User: The target is Aminoglycoside-2''-adenylyltransferase from Novosphingobium, and the binder is a 70-residue minibinder.

Target sequence: MTLAAPLRSTLLAVADVMAPARHDWWIVASAALALHGVEVGDVRDVDVLIDPRDAAAVLDPLGLKPAVGRSDGRFRSDLFVTWTSAALPIELFAGFDVFDGATWRGVIPTSREPISVGDSIIWVPSRADLHAMLLRFGRDKDIARAALLNPSDPFPSRSGSA
Starting binder sequence: MKLTYEELVEALKENGELKVGDVSFRLSIDKDNGENERVFLVYKDGEFDRPYSTKEELEEFKKEFKEILV

All the structures here, and every effect of a change, are computed from models and interface scores; nothing has been measured in a laboratory.

The first variant is L41Y. In the starting design, the parent for now, the binder's Leu41 sits on strand 3 and packs against the target's Pro52 and Asp78. Is the L41Y variant predicted to hold onto the target as well as before?

Expert: No, it is predicted to hold on less well, so the starting design remains the parent. The model gives no trustworthy placement for Tyr41, so its new contacts can't be read. A plausible reason is size: tyrosine is bulkier than leucine, and the space beside Pro52 may not accommodate it.

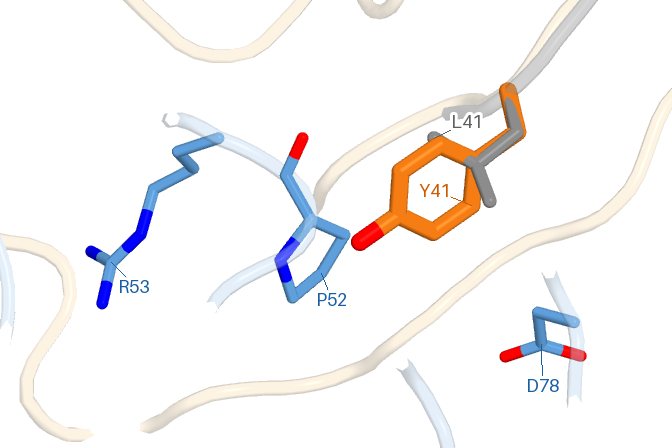
L41Y laid onto the parent's pose, with the old side chain gray, the new one orange and the target's Pro52, Arg53 and Asp78 blue. Only one of the repeated predictions is pictured each time, with dashes for its possible hydrogen bonds; the description keeps to bonds found in a majority of the models.

User: Next come three neighbouring changes on strand 2, made together: I29E, D30I and K31E. In the parent, Ile29 packs on the target's Pro52, Asp30 has no lasting contact with the target, and Lys31 lies near the target's Arg53, positive beside positive. True or false: this variant is predicted to cost the binder some of its binding.

Expert: False; it is predicted to gain binding, and it becomes the new parent. Ile30 now packs on Pro52 in place of Ile29. Glu29 only grazes the target's Asp78, Glu31 only grazes its Ile108, and Leu41 loses its contact with Pro52. Removing a positive charge from beside Arg53 probably helps, but the three changes came together and can't be credited separately.

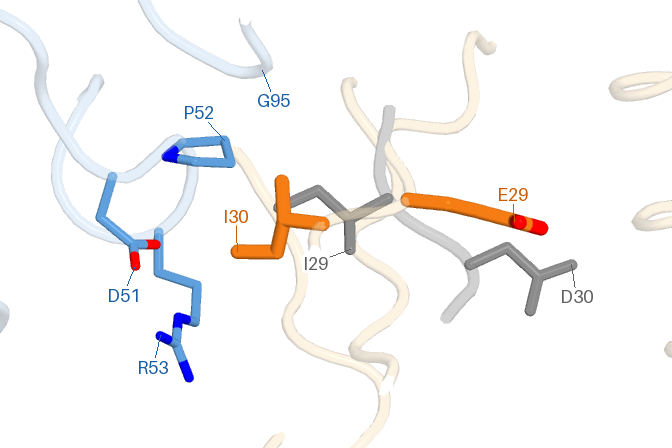
I29E and D30I, with the old binder laid onto the new pose, near the target's Asp51, Pro52, Arg53 and Gly95.

User: Now E29R and Y43R together. Glu29 has only that slight contact with the target's Asp78, while Tyr43, on strand 3, packs on the target's Ala67. Please excuse the basic question, but what does this pair do to predicted affinity for the target?

Expert: It reduces it, by a large margin in the predictions, and the parent stays. Neither new arginine is placed reliably, so there are no new contacts to interpret. Losing the aromatic ring at 43 may be part of the problem, though this variant can't separate that from the change at 29.

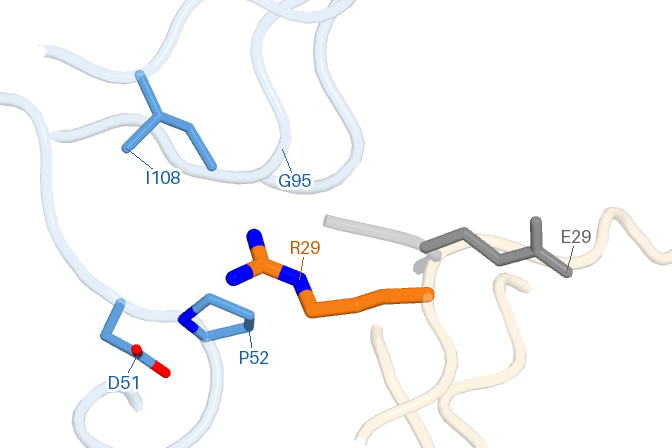
E29R, shown with the target's Asp51, Pro52, Gly95 and Ile108.

User: S28R is a single change on strand 2. The parent's Ser28 packs on the target's Pro52 and Asp78 and hydrogen-bonds to Asp78. Does this variant still hold onto the target as well as before, according to the model?

Expert: Yes, and far better by prediction, so it becomes the parent. Arg28 forms salt bridges with two target residues, Asp78 and Asp97. It also packs on the target's Gly95 and hydrogen-bonds to that residue's backbone. Tyr43 loses its packing on Ala67 along the way. The likely reason for the gain is charge: a positive side chain now meets two negative ones.

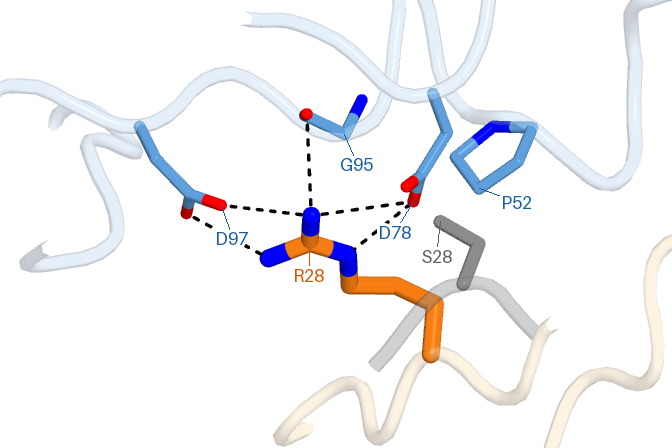
S28R, shown with the target's Pro52, Asp78, Gly95 and Asp97.

User: The next variant pairs E37V on strand 3 with P51S on strand 4. Glu37 packs on the target's Arg53 and forms a salt bridge with it; Pro51 packs on the same arginine. True or false: the pair is predicted to cost the binder some of its binding.

Expert: False; the prediction is a gain, and this variant becomes the parent. That is surprising, because Val37 now only brushes Arg53, and Ser51 makes just light contact with the target's Pro52 and Arg53. Elsewhere, the binder's Val39 gains packing on Pro52 and its Phe48 gains packing on Ala56. Those additions may compensate, but the contacts don't settle it, nor do they show which change matters more.

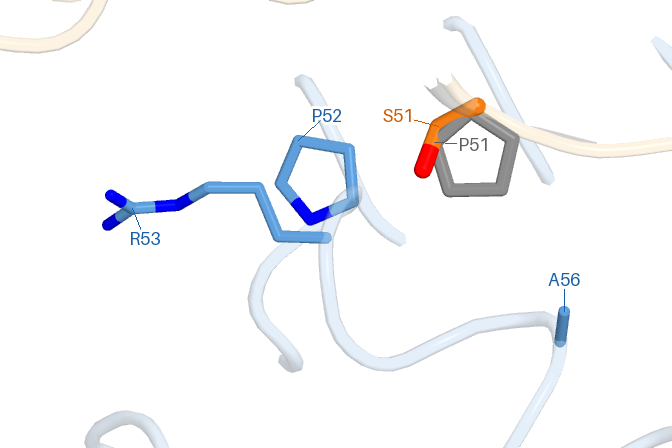
P51S, shown with the target's Pro52, Arg53 and Ala56.

User: What about R28D with I30D? Arg28 holds the target's Asp78 and Asp97 and contacts Gly95, while Ile30 packs on Pro52. What does the pair do to predicted affinity?

Expert: It lowers it severely in the model, and the parent is kept. Neither aspartate has a dependable position. The simplest inference is charge repulsion: Asp28 would place a negative side chain where the target already has two. The change at 30 may contribute too, and its share can't be separated.

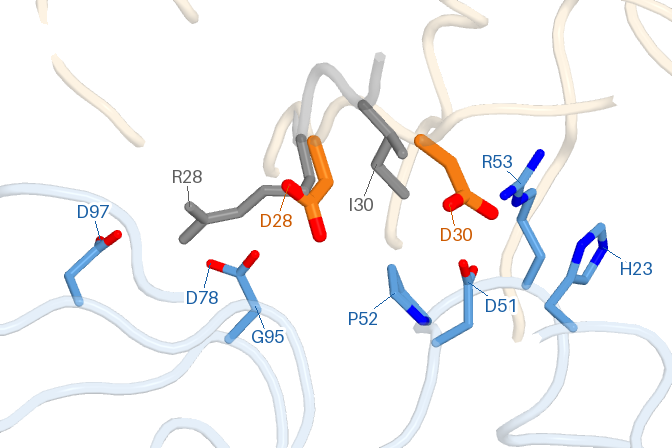
R28D and I30D laid onto the parent's pose, near the target's His23, Asp51, Pro52, Arg53, Asp78, Gly95 and Asp97.

User: I30L is a gentler change at the same strand 2 position, where Ile30 packs on the target's Pro52. Is this variant expected to hold on as well as before?

Expert: Yes, just as well, in the model's view. With no clear gain, the parent stays as it was. Leu30 packs on Pro52 as Ile30 did, which makes sense for two greasy side chains of similar size.

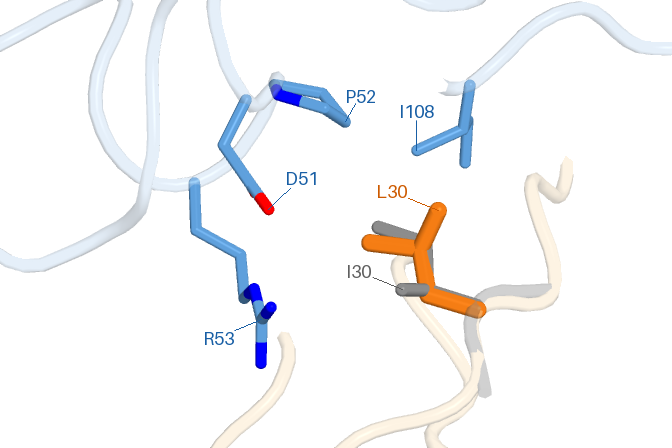
I30L, shown with the target's Asp51, Pro52, Arg53 and Ile108.

User: Now three changes at once: L41W, Y43Q and S53N. Leu41 packs on the target's Asp78. Tyr43 packs on Val68 and Leu79 and hydrogen-bonds to the backbone of Asp78. Ser53, in a loop, packs on Arg53. True or false: this variant is predicted to lose binding.

Expert: True, and the predicted loss is large, so the parent is unchanged. Trp41 actually touches more of the target: Pro52, Ala55, Asp78 and Leu79, with a hydrogen bond to Asp78. Asn53 still packs on Arg53. But Gln43 keeps only Val68, and other binder residues lose ground: Arg26 on Val68, Val39 on Arg53 and Phe48 on Ala55. Perhaps the missing tyrosine ring outweighs what the tryptophan gains, though the three changes can't be untangled.

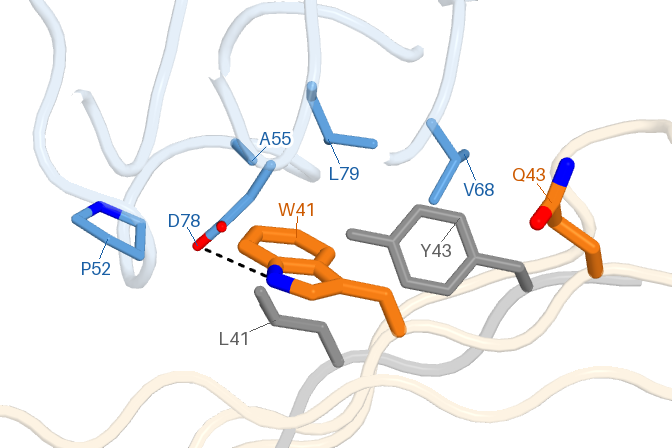
L41W and Y43Q, shown with the target's Pro52, Ala55, Val68, Asp78 and Leu79.

User: The next variant joins I30W to V37E. Ile30 packs on the target's Pro52, and Val37 only brushes Arg53. What does that do to predicted affinity?

Expert: It cuts it sharply in the predictions, and the parent stays. Glu37 does form a salt bridge with Arg53, but the binder's Asp32 loses the one it had with the same arginine. Trp30 packs on Arg53 instead of Pro52. One charge pair seems merely to replace another, while the contact with Pro52 is given up; which change does more harm is unclear.

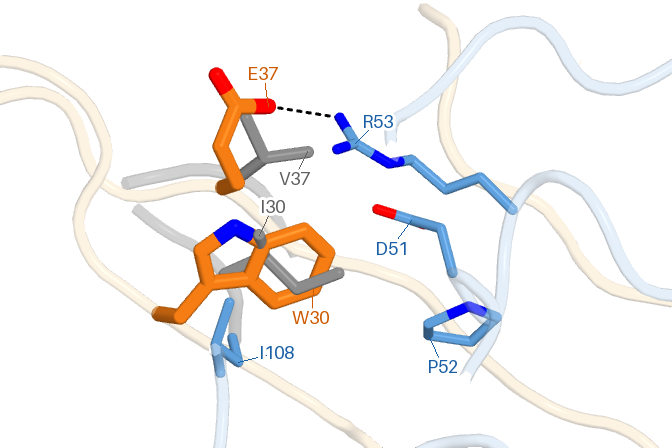
I30W and V37E, shown with the target's Asp51, Pro52, Arg53 and Ile108.

User: S51G is a single change on strand 4, where Ser51 makes light contact with the target's Pro52 and Arg53. Does the model expect this variant to hold on as well as before?

Expert: No, it is predicted to hold on far less well, and the parent is retained. Gly51 has no lasting contact with the target, and Tyr43 loses its packing on Leu79. Glycine has no side chain to offer, but the light contacts lost at 51 look too small to explain so large a drop.

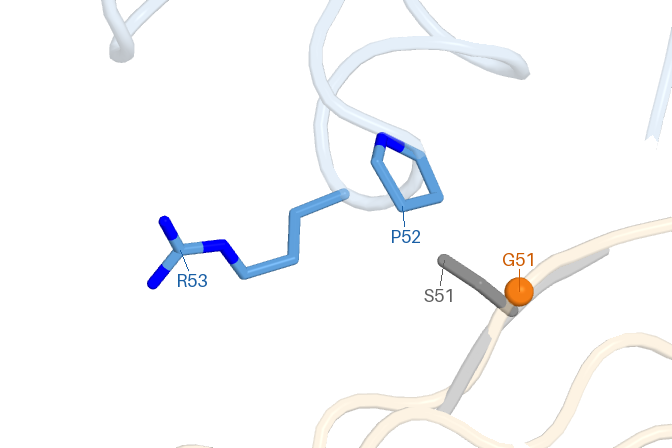
S51G, shown with the target's Pro52 and Arg53.

User: And S51D, at the same position with the same light contacts to start from? True or false: it is predicted to cost the binder some of its binding.

Expert: False; predicted binding is retained, at about the same level, so the parent is not replaced. Asp51 grazes Pro52 and Arg53 much as Ser51 did. Like serine, aspartate is a small polar side chain, which may be enough here.

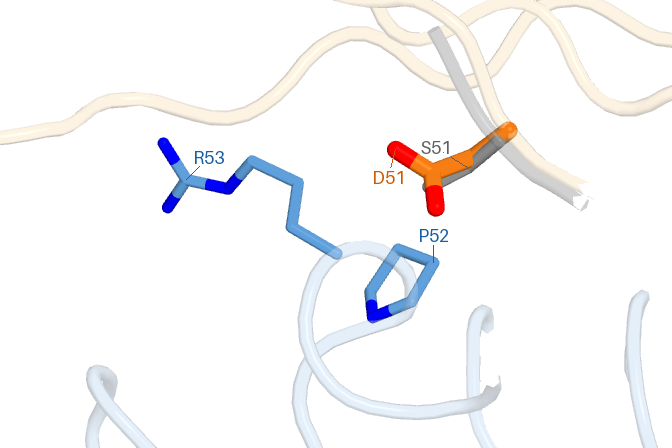
S51D, shown with the target's Pro52 and Arg53.

User: Next, R26Y and Y43E. Arg26, on strand 2, packs on the target's Val68 and forms a salt bridge with Asp78, though it also lies near the like-charged Arg70. Tyr43 packs on Val68 and Leu79 and hydrogen-bonds to the backbone of Asp78. How does predicted affinity respond?

Expert: It falls steeply in the model, and the parent stands. Tyr26 and Glu43 both still pack on Val68, but the salt bridge and Tyr43's hydrogen bond are gone. Arg28, Leu41 and Phe48 each pick up a packing contact, on Asp78, Leu79 and Val68 respectively. Against that, Ile30 loses Pro52, and Phe48 loses a backbone-to-backbone hydrogen bond with the target's Pro66. Trading a positive charge for a negative one overall, close to Asp78, is a likely cause, with the two changes' shares unknown.

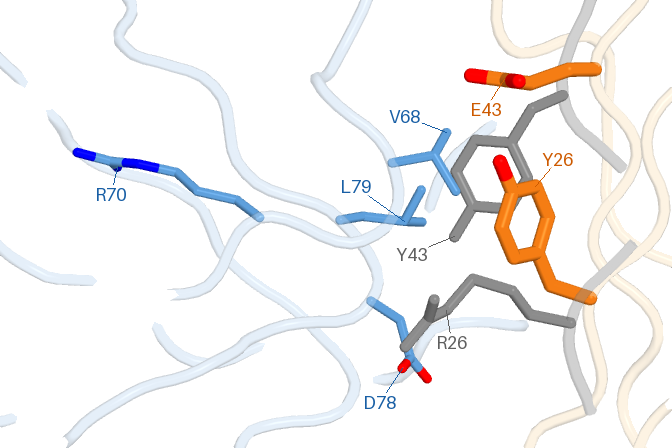
R26Y and Y43E, shown with the target's Val68, Arg70, Asp78 and Leu79.

User: Another triple: D32A, V39I and G46I. Asp32 forms a salt bridge with the target's Arg53, Val39 packs on Pro52 and Arg53, and Gly46, in a loop, lightly touches Pro66 and Ala67. Is this variant predicted to hold on as well as the parent?

Expert: No, much less well by prediction, so the parent is kept. None of the three new side chains is placed with confidence. Alanine can't replace Asp32's charge opposite Arg53, which may account for some of the loss, but the effects of the other two can't be told apart from it.

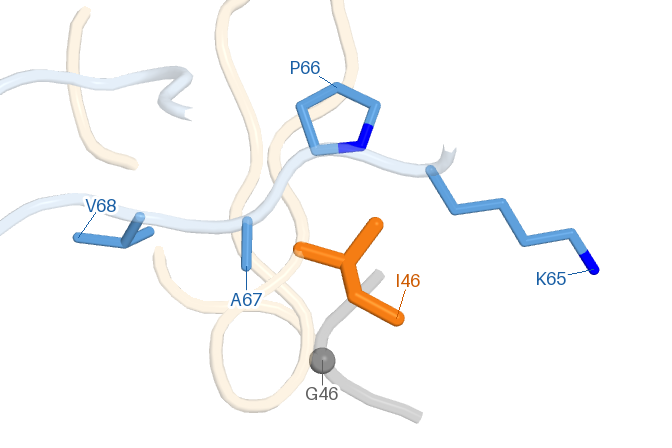
G46I laid onto the parent's pose, near the target's Lys65, Pro66, Ala67 and Val68.

User: Y43P changes Tyr43 alone, with its packing on Val68 and Leu79 and its hydrogen bond to the backbone of Asp78. True or false: the model expects this to cost binding.

Expert: True, and the expected loss is large; the parent is unchanged. Pro43 has no reliable pose, so no new contacts can be described. Proline has neither tyrosine's aromatic ring nor its hydroxyl, so it can't replace those interactions. Because this is a single change, the loss belongs to position 43.

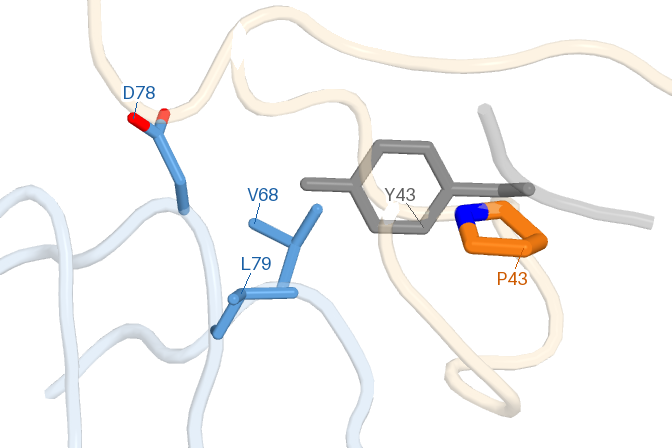
Y43P laid onto the parent's pose, near the target's Val68, Asp78 and Leu79.

User: Now R26E, L41E and E47L. Arg26 has its salt bridge with Asp78 and its packing on Val68, Leu41 packs on Asp78, and Glu47, on strand 4, packs on the target's Lys65. What happens to predicted affinity?

Expert: It drops heavily in the predictions, and the parent remains. The model can't place any of the three new side chains dependably. Two of them bring negative charge towards Asp78, so repulsion is the likeliest reason, although the variant doesn't show how much each change matters.

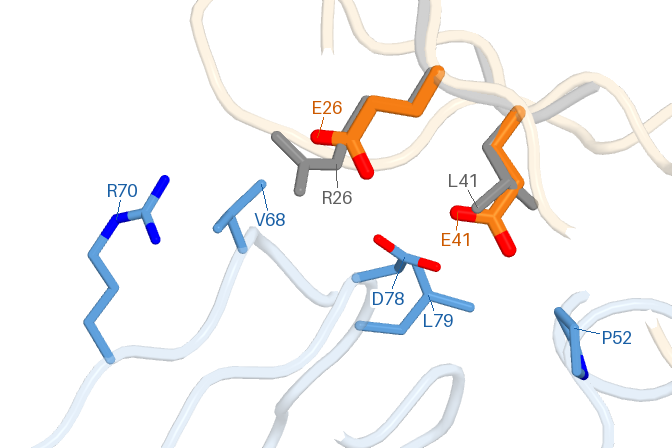
R26E and L41E laid onto the parent's pose, near the target's Pro52, Val68, Arg70, Asp78 and Leu79.

User: V37E returns, this time with L41I. Val37 barely meets Arg53, and Leu41 packs on Asp78. Should this variant hold on as well as before?

Expert: No, somewhat less well is the prediction, and the parent stays. Yet Glu37 packs on Arg53 and forms a salt bridge with it, Ile41 reaches Pro52, Asp78 and Leu79, and Ser51 gains a hydrogen bond to the backbone of Pro52. The losses are Val39's packing on Pro52 and Ser53's on Arg53. On contacts alone this should not look worse, so the cause is open.

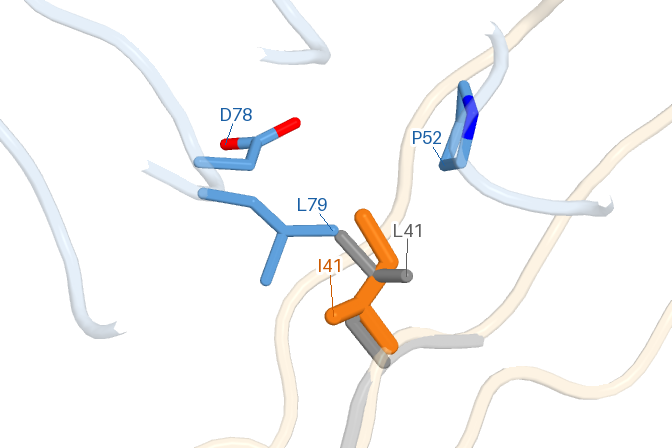
L41I, shown with the target's Pro52, Asp78 and Leu79.

User: And S53G, a single change in the loop, where Ser53 packs on the target's Arg53? True or false: it is predicted to cost some binding.

Expert: True, some binding is lost in the prediction, and the parent is kept. Gly53 makes no steady contact with the target, while Val39 loses Pro52 and Phe48 loses Ala56. With no side chain, glycine can't cover Arg53 as serine does, which probably contributes.

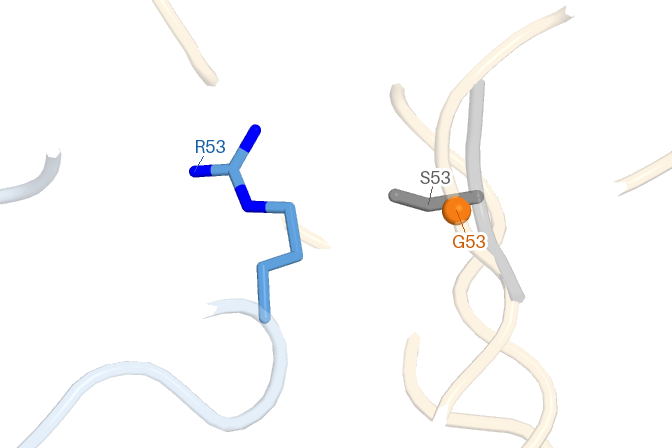
S53G, shown with the target's Arg53.

User: Which design comes out best, then?

Expert: The parent that has stood since E37V and P51S. It carries those two changes along with S28R, I29E, D30I and K31E, and it is predicted to bind far better than the starting design.

Best design: MKLTYEELVEALKENGELKVGDVSFRLREIEDNGENVRVFLVYKDGEFDRSYSTKEELEEFKKEFKEILV

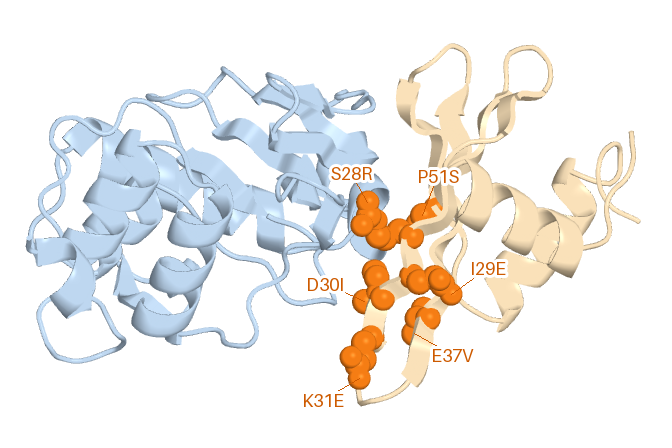
The whole complex, with the target pale blue, the binder pale orange and the side chains that differ from the start shown as orange spheres.

User: So what does this target want from a binder?

Expert: Above all, the predictions favor positive charge facing the target's Asp78 and Asp97. Arginine at 28 is the clearest case, since S28R alone brought a large predicted gain. Arginine at 26 also pairs with Asp78, and both variants that replaced it did far worse, though always alongside other changes. Negative side chains are best kept away from this patch.

Position 43 favors tyrosine, which packs on Val68 and Leu79 and bonds to the backbone of Asp78. Proline alone was heavily penalized, and arginine, glutamine and glutamate fared badly in combinations.

Around Pro52, position 30 suits a medium-sized greasy side chain, with isoleucine and leucine about equal. Aspartate and tryptophan there appeared only in losing pairs. Leucine remains the preferred choice at 41: tyrosine alone was worse, and tryptophan, glutamate and isoleucine lost in company, even where contacts increased.

Near Arg53, aspartate at 32 offers a matching charge, and serine at 53 does better than glycine. Position 51 accepts serine or aspartate but not glycine. More charge is not automatically better, however: glutamate at 37 made a salt bridge with Arg53, yet both variants that restored it were predicted to be worse, each with a second change. Phe48, which packs on Ala55, Ala56, Pro66 and Leu79, was never changed, so its importance is only suggested by its contacts.

The broader lesson is to match charge and size to each patch, and not to judge a change by its number of new contacts alone.